# A nanobody against a bacterial MmcQ/YjbR family protein

The starting design was a 119-residue nanobody, modelled against a mostly helical face of a bacterial MmcQ/YjbR family DNA-binding protein.

Target sequence: MQKKSLDKFLLSKPCSKKEFPFGEEITVFKVKNKMFALYWIEEGLIRINLKCDPNDALAYREIYSSVIEGYHMNKKYWNTIILDKSIDNKIIKEMINESYNLVVEKLTKKQKEEIKLNKC

Starting nanobody: EVQLVESGGGVVQPGGSLRLSCAASGSSISSLKLYWYRQAAGIERELIATIFLGGSIYYVDSVKGRFTISRDNSENTMYLQMNSLRAEDTGLYYCAAKENSLLSVKTYWGQGTLVTVSS

A model of the two together, with the target as the first chain:
């Protein structure tokens, strides 16, 4: 998936905001100030960190060689995905949806309600 | 609310086959992550197979090549085809489903169906 399409999809998530808290080299996406994705370019490939349930995280790492332990993240709850075209874009989008929904699930009841009403 | 009911458990000889079913109600299985677990006596429940929403399929090594997870959206039912059964496959088999939406990431469990592999 190319950077332009990835950014468009990440921004399509309700109340998603793009930020650069670690400088321009790392692109961070947050919902209600909580990170649900971050990516950087390394050796010409996008690498993206996504939140995942622990057992699903381990299963994805077994299925895909381009899914590895989360770089500089809690490795129990985060994977790094190397966008080397070995994983179908449909699957990458579902992993993003999973990460976004896991982060939103942990928000307060008020924050969840605000997201539903598109009040960011 | 999602409800899951397993069926198809029974007694089978080593080398035999069995097909488990997991009928879902309350939501379409096309919108759920789907899992099979098993539990032998005195052991913690073990994940054995997964269908992810994107269509990725996972099997634990001990069942690869012998078990096949599948789903039929029109019957709202998940299946586990178990071939070349071994004594160590004996246990209580559970299906599970997980929602992945803005509104819910809740996990639902069936009550289990018993599989006994013995001569």
């Amino acid at each position: 998936m190319q950077k332009k399409s990835l950014d468009k999809f990440l921004l399509s998530k309700p109340c998603s905001k793009k930020e650069f808290p670690f400088g321009e080299e790392i692109t961070v996406f947050k919902v209600k100030n909580k990170m649900f994705a971050l990516y950087w370019i390394e050796e010409g490939l996008i690498r993206i960190n996504l939140k995942c349930d622990p057992n699903d995280a381990l299963a994805y790492r077994e299925i895909y060689s381009s899914v590895i332990e989360g770089y500089h993240m809690n490795k129990k709850y985060w994977n790094t995905i190397i966008l080397d075209k070995s994983i179908d874009n449909k699957i990458i989008k579902e992993m993003i949806n999973e990460s976004y929904n896991l982060v939103v699930e942990k928000l307060t009841k008020k924050q969840k309600e605000e997201i539903k009403l598109n009040k960011c | 609310e999602v409800q899951l009911v397993e069926s198809g458990g029974g007694v089978v000889q080593p080398g035999g086959s069995l097909r488990l079913s997991c009928a879902a109600s309350g939501s379409s299985i096309s919108s759920l992550k789907l899992y099979w677990y098993r539990q032998a006596a005195g052991i913690e429940r073990e994940l054995i197979a997964t269908i992810f929403l994107g269509g990725s399929i996972y099997y634990v090594d001990s069942v690869k090549g012998r078990f096949t997870i599948s789903r039929d959206n029109s019957e709202n039912t998940m299946y586990l085809q178990m071939n070349s059964l071994r004594a160590e496959d004996t246990g209580l088999y559970y299906c599970a489903a997980k929602e992945n939406s803005l509104l819910s990431v809740k996990t639902y469990w069936g009550q289990g169906t018993l599989v006994t592999v013995s001569s």

Numbering ran sequentially along each chain, without an antibody scheme. In CDR1, K33 formed salt bridges with target D53 and D56, and Y35 hydrogen-bonded to the latter. CDR2 laid F52 and Y58 against the target helix spanning D56 to I63. In CDR3, K98 paired with target D53, while the stretch from N100 to V105 met target residues between E98 and K116.

All structures and all effects of edits were computed predictions, not measurements.

## The CDR2 aromatics and CDR3 asparagine

Round 1 made F52→L in the starting design, the first parent sequence. The phenylalanine had rested against target D56, A59, Y60 and I63. As I read it, F52→L was a predicted loss for binding. Leucine kept the other partners but no longer reached target I63, suggesting that it covered this largely nonpolar patch less well than the ring.

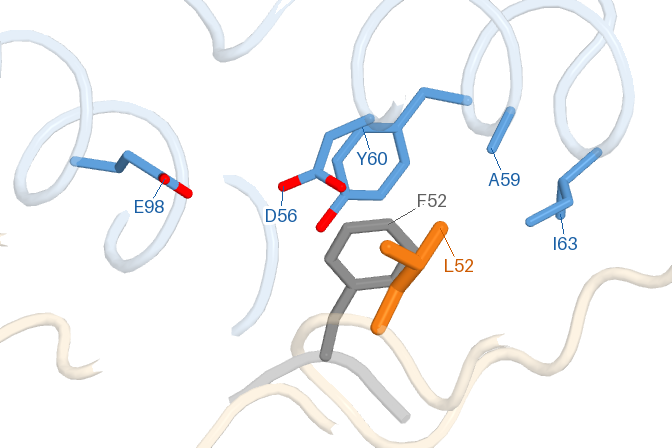
F52→L near target D56, A59, Y60 and I63, with the old side chain gray, the new one orange and target residues blue. Dashes in these pictures mark polar contacts in a single prediction; the text goes by what most predictions agree on, which may be fewer bonds.

Round 2 tried N100→H in CDR3, where asparagine had touched target E98 and hydrogen-bonded to target N101. Summary for N100→H: a predicted setback. Histidine lay against target E98 and L102 without those hydrogen bonds. The ring probably could not place its polar atoms where the compact amide had.

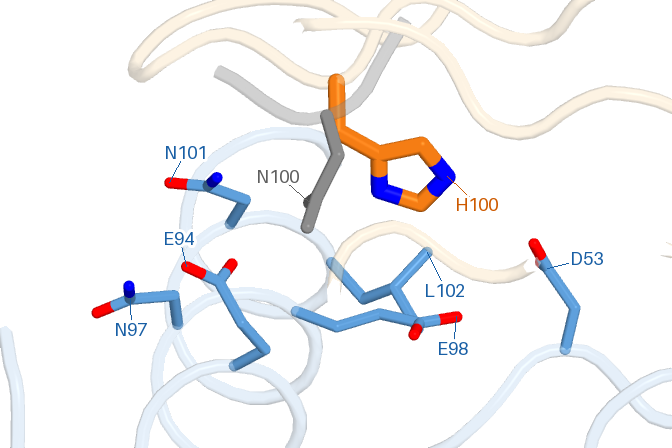
N100→H among target E94, N97, E98, N101 and L102.

Round 3 introduced Y58→K, replacing a CDR2 ring that had covered target A59, E62 and I63. The variant was annotated as sharply lowering predicted affinity. It could not be placed reliably on the target, so its contacts were unknown. Lysine might seem suited to target E62, but the broad face of tyrosine apparently mattered more than a complementary charge.

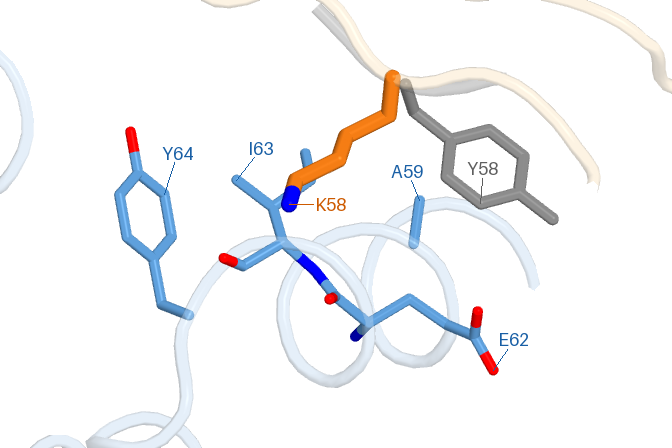
Y58→K laid onto the parent's pose, beside target A59, E62, I63 and Y64.

## Around the CDR2 turn and along CDR3

Round 4 combined S56→I + V105→I. In CDR2, S56 had hydrogen-bonded to target Y64; in CDR3, V105 had touched target N101 and E105. To my eye, the pair was a modelled gain for binding, and it became the parent sequence. I56 traded the hydrogen bond for contact with target I63, and I105 met target E98, N101 and L102. Extra nonpolar packing was a plausible cause, though this round alone could not separate the edits.

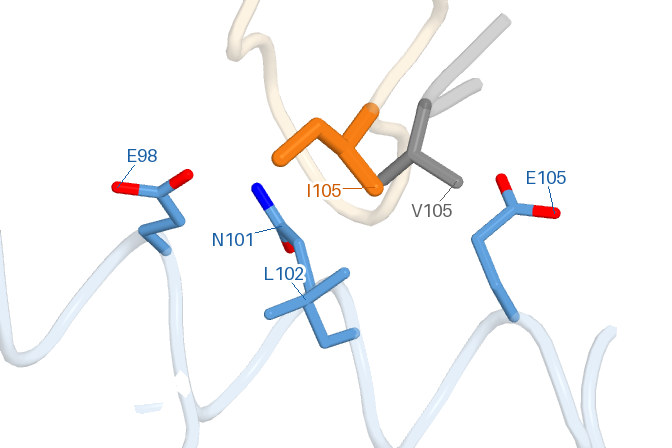
V105→I with target E98, N101, L102 and E105.

Round 5 tested I57→Y + L103→W. In CDR2, I57 had only grazed target I63, whereas L103 in CDR3 had nestled among target P14, Y100, I115 and K116. Summary for the pair: a computed setback. Y57 stayed peripheral, W103 kept only target I115 and K116, and binder positions 103 and 104 lost their backbone hydrogen bonds to target N101. The bulky indole may have displaced the loop, but neither edit was tested alone.

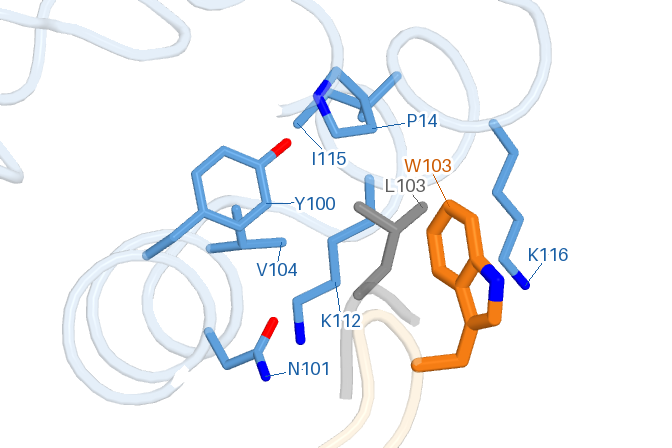
L103→W near target P14, Y100, N101, I115 and K116.

Round 6 made the reversal I105→V, shortening the side chain that had met target E98, N101 and L102. This variant was annotated as preserving predicted affinity, and the parent sequence kept I105. Valine returned to target N101 and E105. Since the variant differed from the start only by S56→I, that edit probably accounted for round 4's gain.

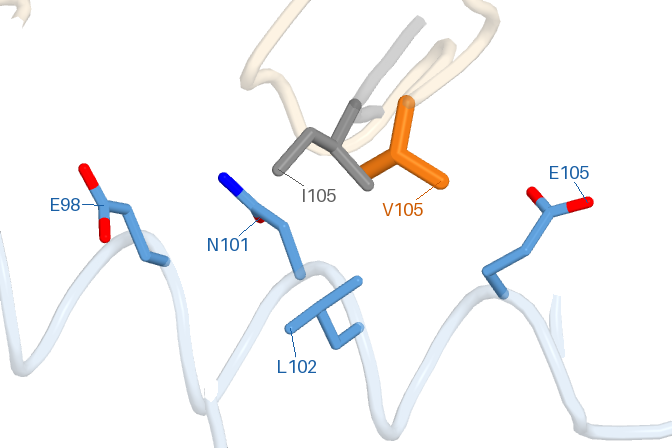
I105→V beside target E98, N101, L102 and E105.

Round 7 paired S101→V + I105→V. Binder S101 had made a backbone hydrogen bond to target N101, and I105 had again lain against target E98, N101 and L102. The way I saw it, this was a predicted gain for binding, and both edits entered the parent sequence. V101 kept the backbone bond, while V105 touched target L102 and made a backbone hydrogen bond to target E105. Because I105→V alone had been neutral, S101→V was the likely contributor. Its own contacts did not explain why, though a β-branched residue might have steadied the loop.

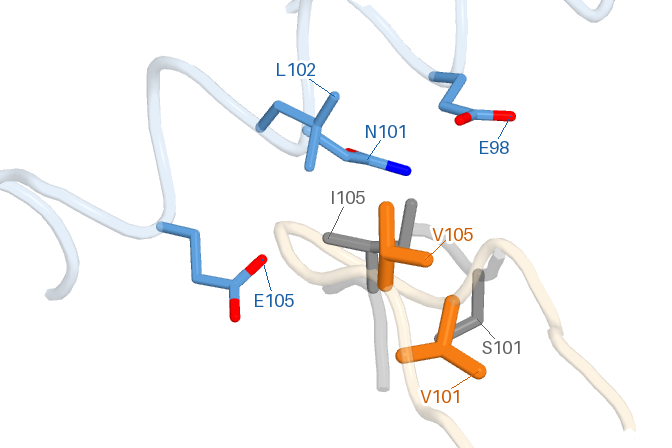
S101→V + I105→V with target E98, N101, L102 and E105.

## The nonpolar patches and their edges

Round 8 made L103→I. The leucine had contacted target V104, K112, I115 and K116, with a backbone hydrogen bond to target N101. Summary for L103→I: a large predicted setback. Isoleucine retained all those partners, so local contacts did not account for the drop. Elsewhere, binder V105 lost its backbone bond to target E105 and binder L53 left target E94, hinting that branching nearer the backbone had shifted the fit.

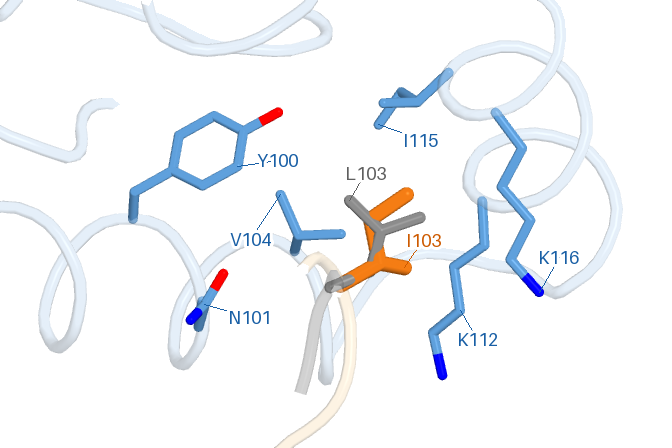
L103→I among target N101, V104, K112, I115 and K116.

Round 9 joined F52→L + L103→I, altering the ring on target D56, A59, Y60 and I63 along with the leucine beside target V104 and I115. The variant was annotated as strongly affinity-lowering in the prediction. L52 reached only target D56 and Y60, while I103 kept its backbone bond but packed against target K116 alone. Both edits had been unfavorable separately, and together they seemed to loosen both patches.

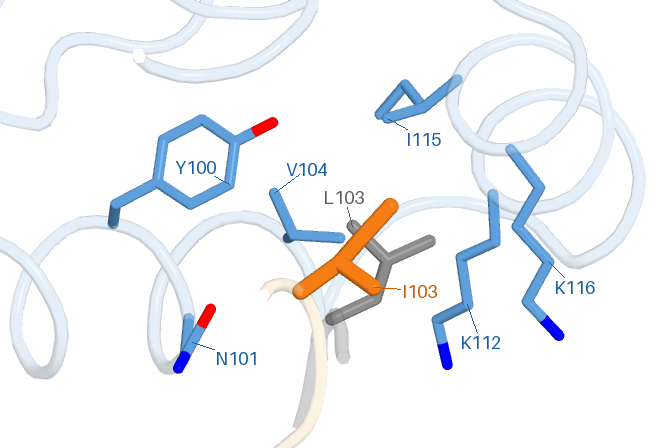
L103→I near target Y100, N101, V104, I115 and K116.

Round 10 tried Y58→N + N100→K. Y58 had covered target A59, E62 and I63, and N100 had hydrogen-bonded to target E94 and N101. I read the pair as a large loss for predicted binding. No dependable bound arrangement emerged. Removing both an aromatic surface and a well-placed amide was a plausible cause, with their shares unresolved.

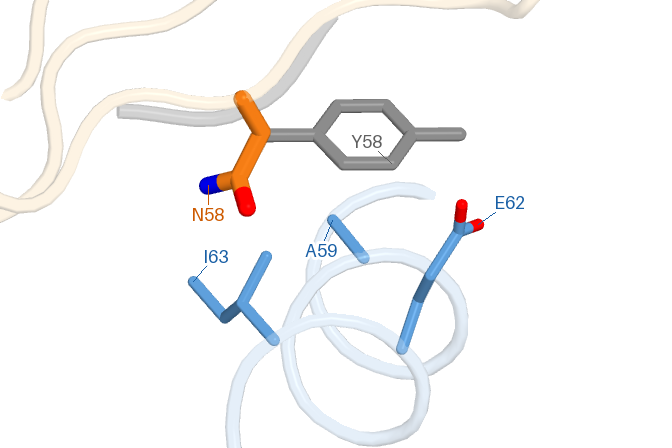
Y58→N laid onto the parent's pose, with target A59, E62 and I63.

Round 11 tested L103→W + V105→R. L103 had sat against target V104, K112, I115 and K116, and V105 had contacted target L102 and E105. Summary for these edits: a modelled setback. R105 formed salt bridges with target D53 and E105, and W103 kept leucine's packing partners. However, binder positions 101 and 103 lost their backbone hydrogen bonds to target N101. The new charge pairs apparently did not make up for a less well seated loop.

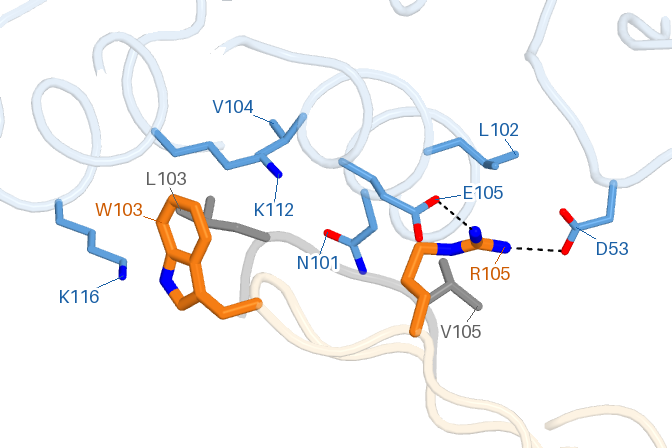
L103→W + V105→R near target D53, N101, V104, E105 and K116.

Round 12 made L102→Y in CDR3, where the parent's leucine had no consistent target partner. The variant was annotated as enhancing predicted affinity and became the parent sequence. Y102 leaned on target K116, binder N100 added a hydrogen bond to the backbone of target E94, and binder S104 packed against target E105. The longer aromatic side chain probably offered the lysine a surface to lie along, helping the loop settle.

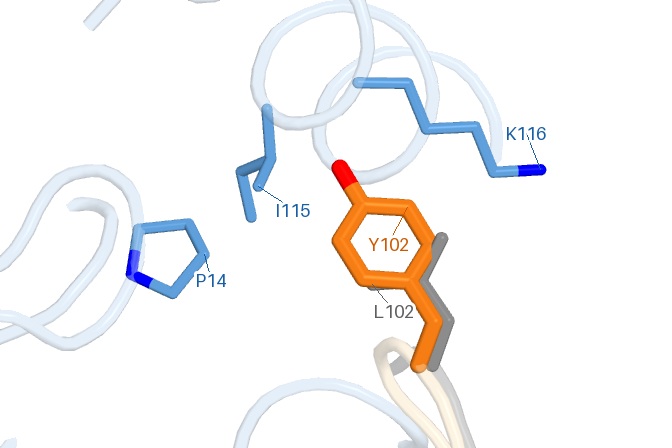
L102→Y beside target P14, I115 and K116.

## The target helices bearing Y60 and N101

Round 13 combined F52→N + Y58→H. Between them, the old rings had covered target D56, A59, Y60, E62 and I63. As I saw it, the pair was a computed loss for binding. H58 retained tyrosine's contacts and hydrogen-bonded to target E62, while N52 gave up its packing for a hydrogen bond to target Y64. Exposed polar bonds compete with water, and these likely did not repay the lost nonpolar contact.

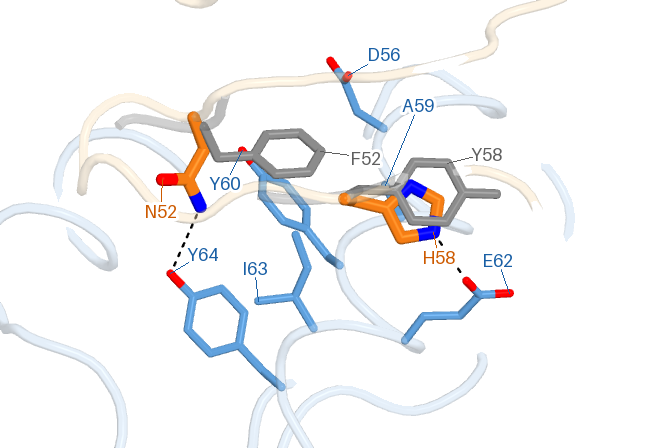
F52→N + Y58→H with target D56, A59, Y60, E62, I63 and Y64.

Round 14 tried L53→M + N100→H. L53 in CDR2 had touched target E94; N100 had hydrogen-bonded to target E94 and N101 while resting on target N97 and E98. Summary for the pair: a large predicted setback. M53 kept its contact, and H100 still bonded to target N101 but not E94. Binder V101, L103 and S104 all lost backbone bonds to target N101. A disturbed CDR3 fitted round 2's result, although methionine could also have contributed.

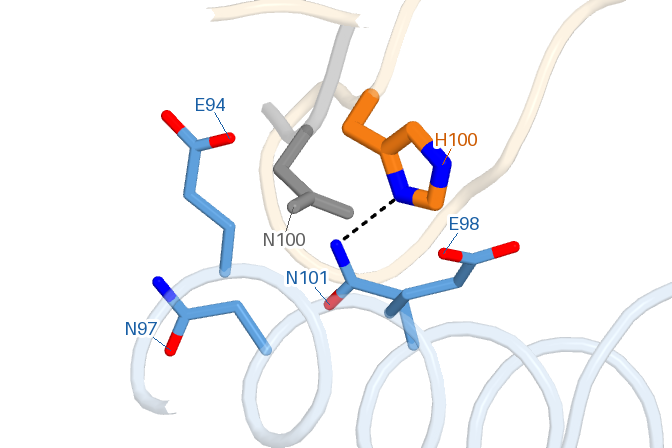
N100→H beside target E94, N97, E98 and N101.

Round 15 introduced N100→Y + Y102→M, replacing the amide between target E94 and N101 and the ring on target K116. The variant was annotated as greatly lowering expected affinity. Binder Y100 touched target E98 and N101 but hydrogen-bonded to target D53 instead, and M102 merely brushed target K116. Binder L103 also lost its backbone bond to target N101. Either edit could have unsettled the loop.

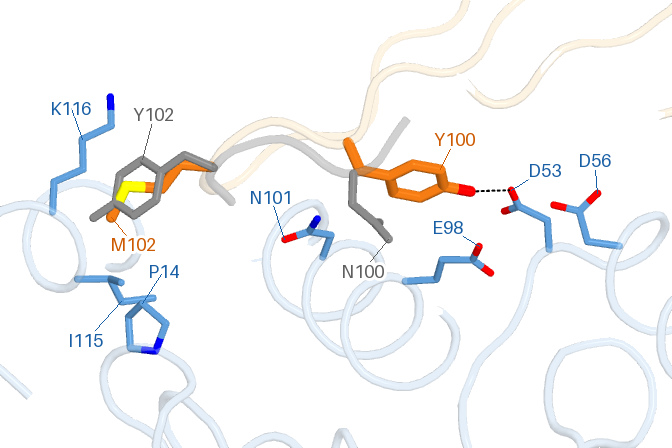
N100→Y + Y102→M near target D53, E98, N101 and K116.

Round 16 paired F52→L + N100→S. F52 had spanned target D56, A59, Y60 and I63, and N100 had linked target E94 and N101. In my reading, this was a predicted loss for binding. L52 held only target D56 and Y60, and S100 scarcely reached target E98 and N101. Both replacements kept the general chemistry of their positions but appeared too small.

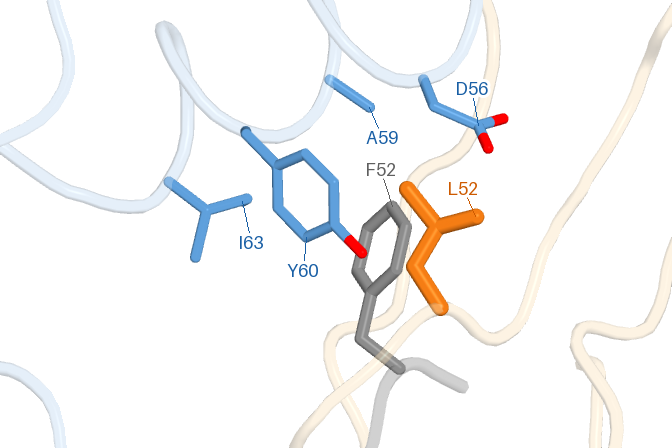
F52→L with target D56, A59, Y60 and I63.

## The whole interface

The best design was the parent sequence from round 12, carrying S56→I + S101→V + L102→Y. It ranked far above the start, and its interface was predicted with confidence.

Final nanobody: EVQLVESGGGVVQPGGSLRLSCAASGSSISSLKLYWYRQAAGIERELIATIFLGGIIYYVDSVKGRFTISRDNSENTMYLQMNSLRAEDTGLYYCAAKENVYLSVKTYWGQGTLVTVSS

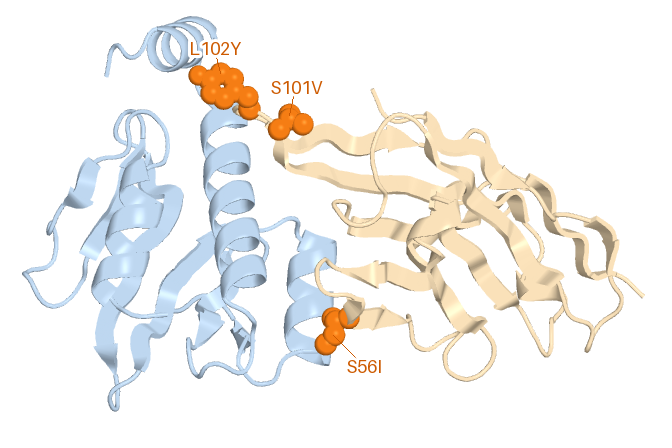
The final complex, with the target pale blue, the binder pale orange and side chains that differ from the start as orange spheres.

The predictions favored a nonpolar CDR2 surface over target A59, Y60, I63 and Y64, supplied by aromatic F52 and Y58 and aliphatic I56. Nearby, binder K33, Y35 and K98 met the target's acidic D53, D56 and E98, though these binder positions were never varied.

In CDR3, they favored asparagine at 100 to link target E94 and N101, valine at 101, tyrosine at 102 against target K116, and leucine at 103 beside target V104 and I115. Position 105 accepted valine or isoleucine. Backbone hydrogen bonds to target N101 ran along this loop, and several poorer variants lost some of them.

The predictions argued against shrinking the CDR2 rings, replacing binder N100, or putting isoleucine at 103, and tryptophan there appeared only in poorer pairs. They also gave little support to adding salt bridges or hydrogen bonds at the expense of existing packing and backbone contacts.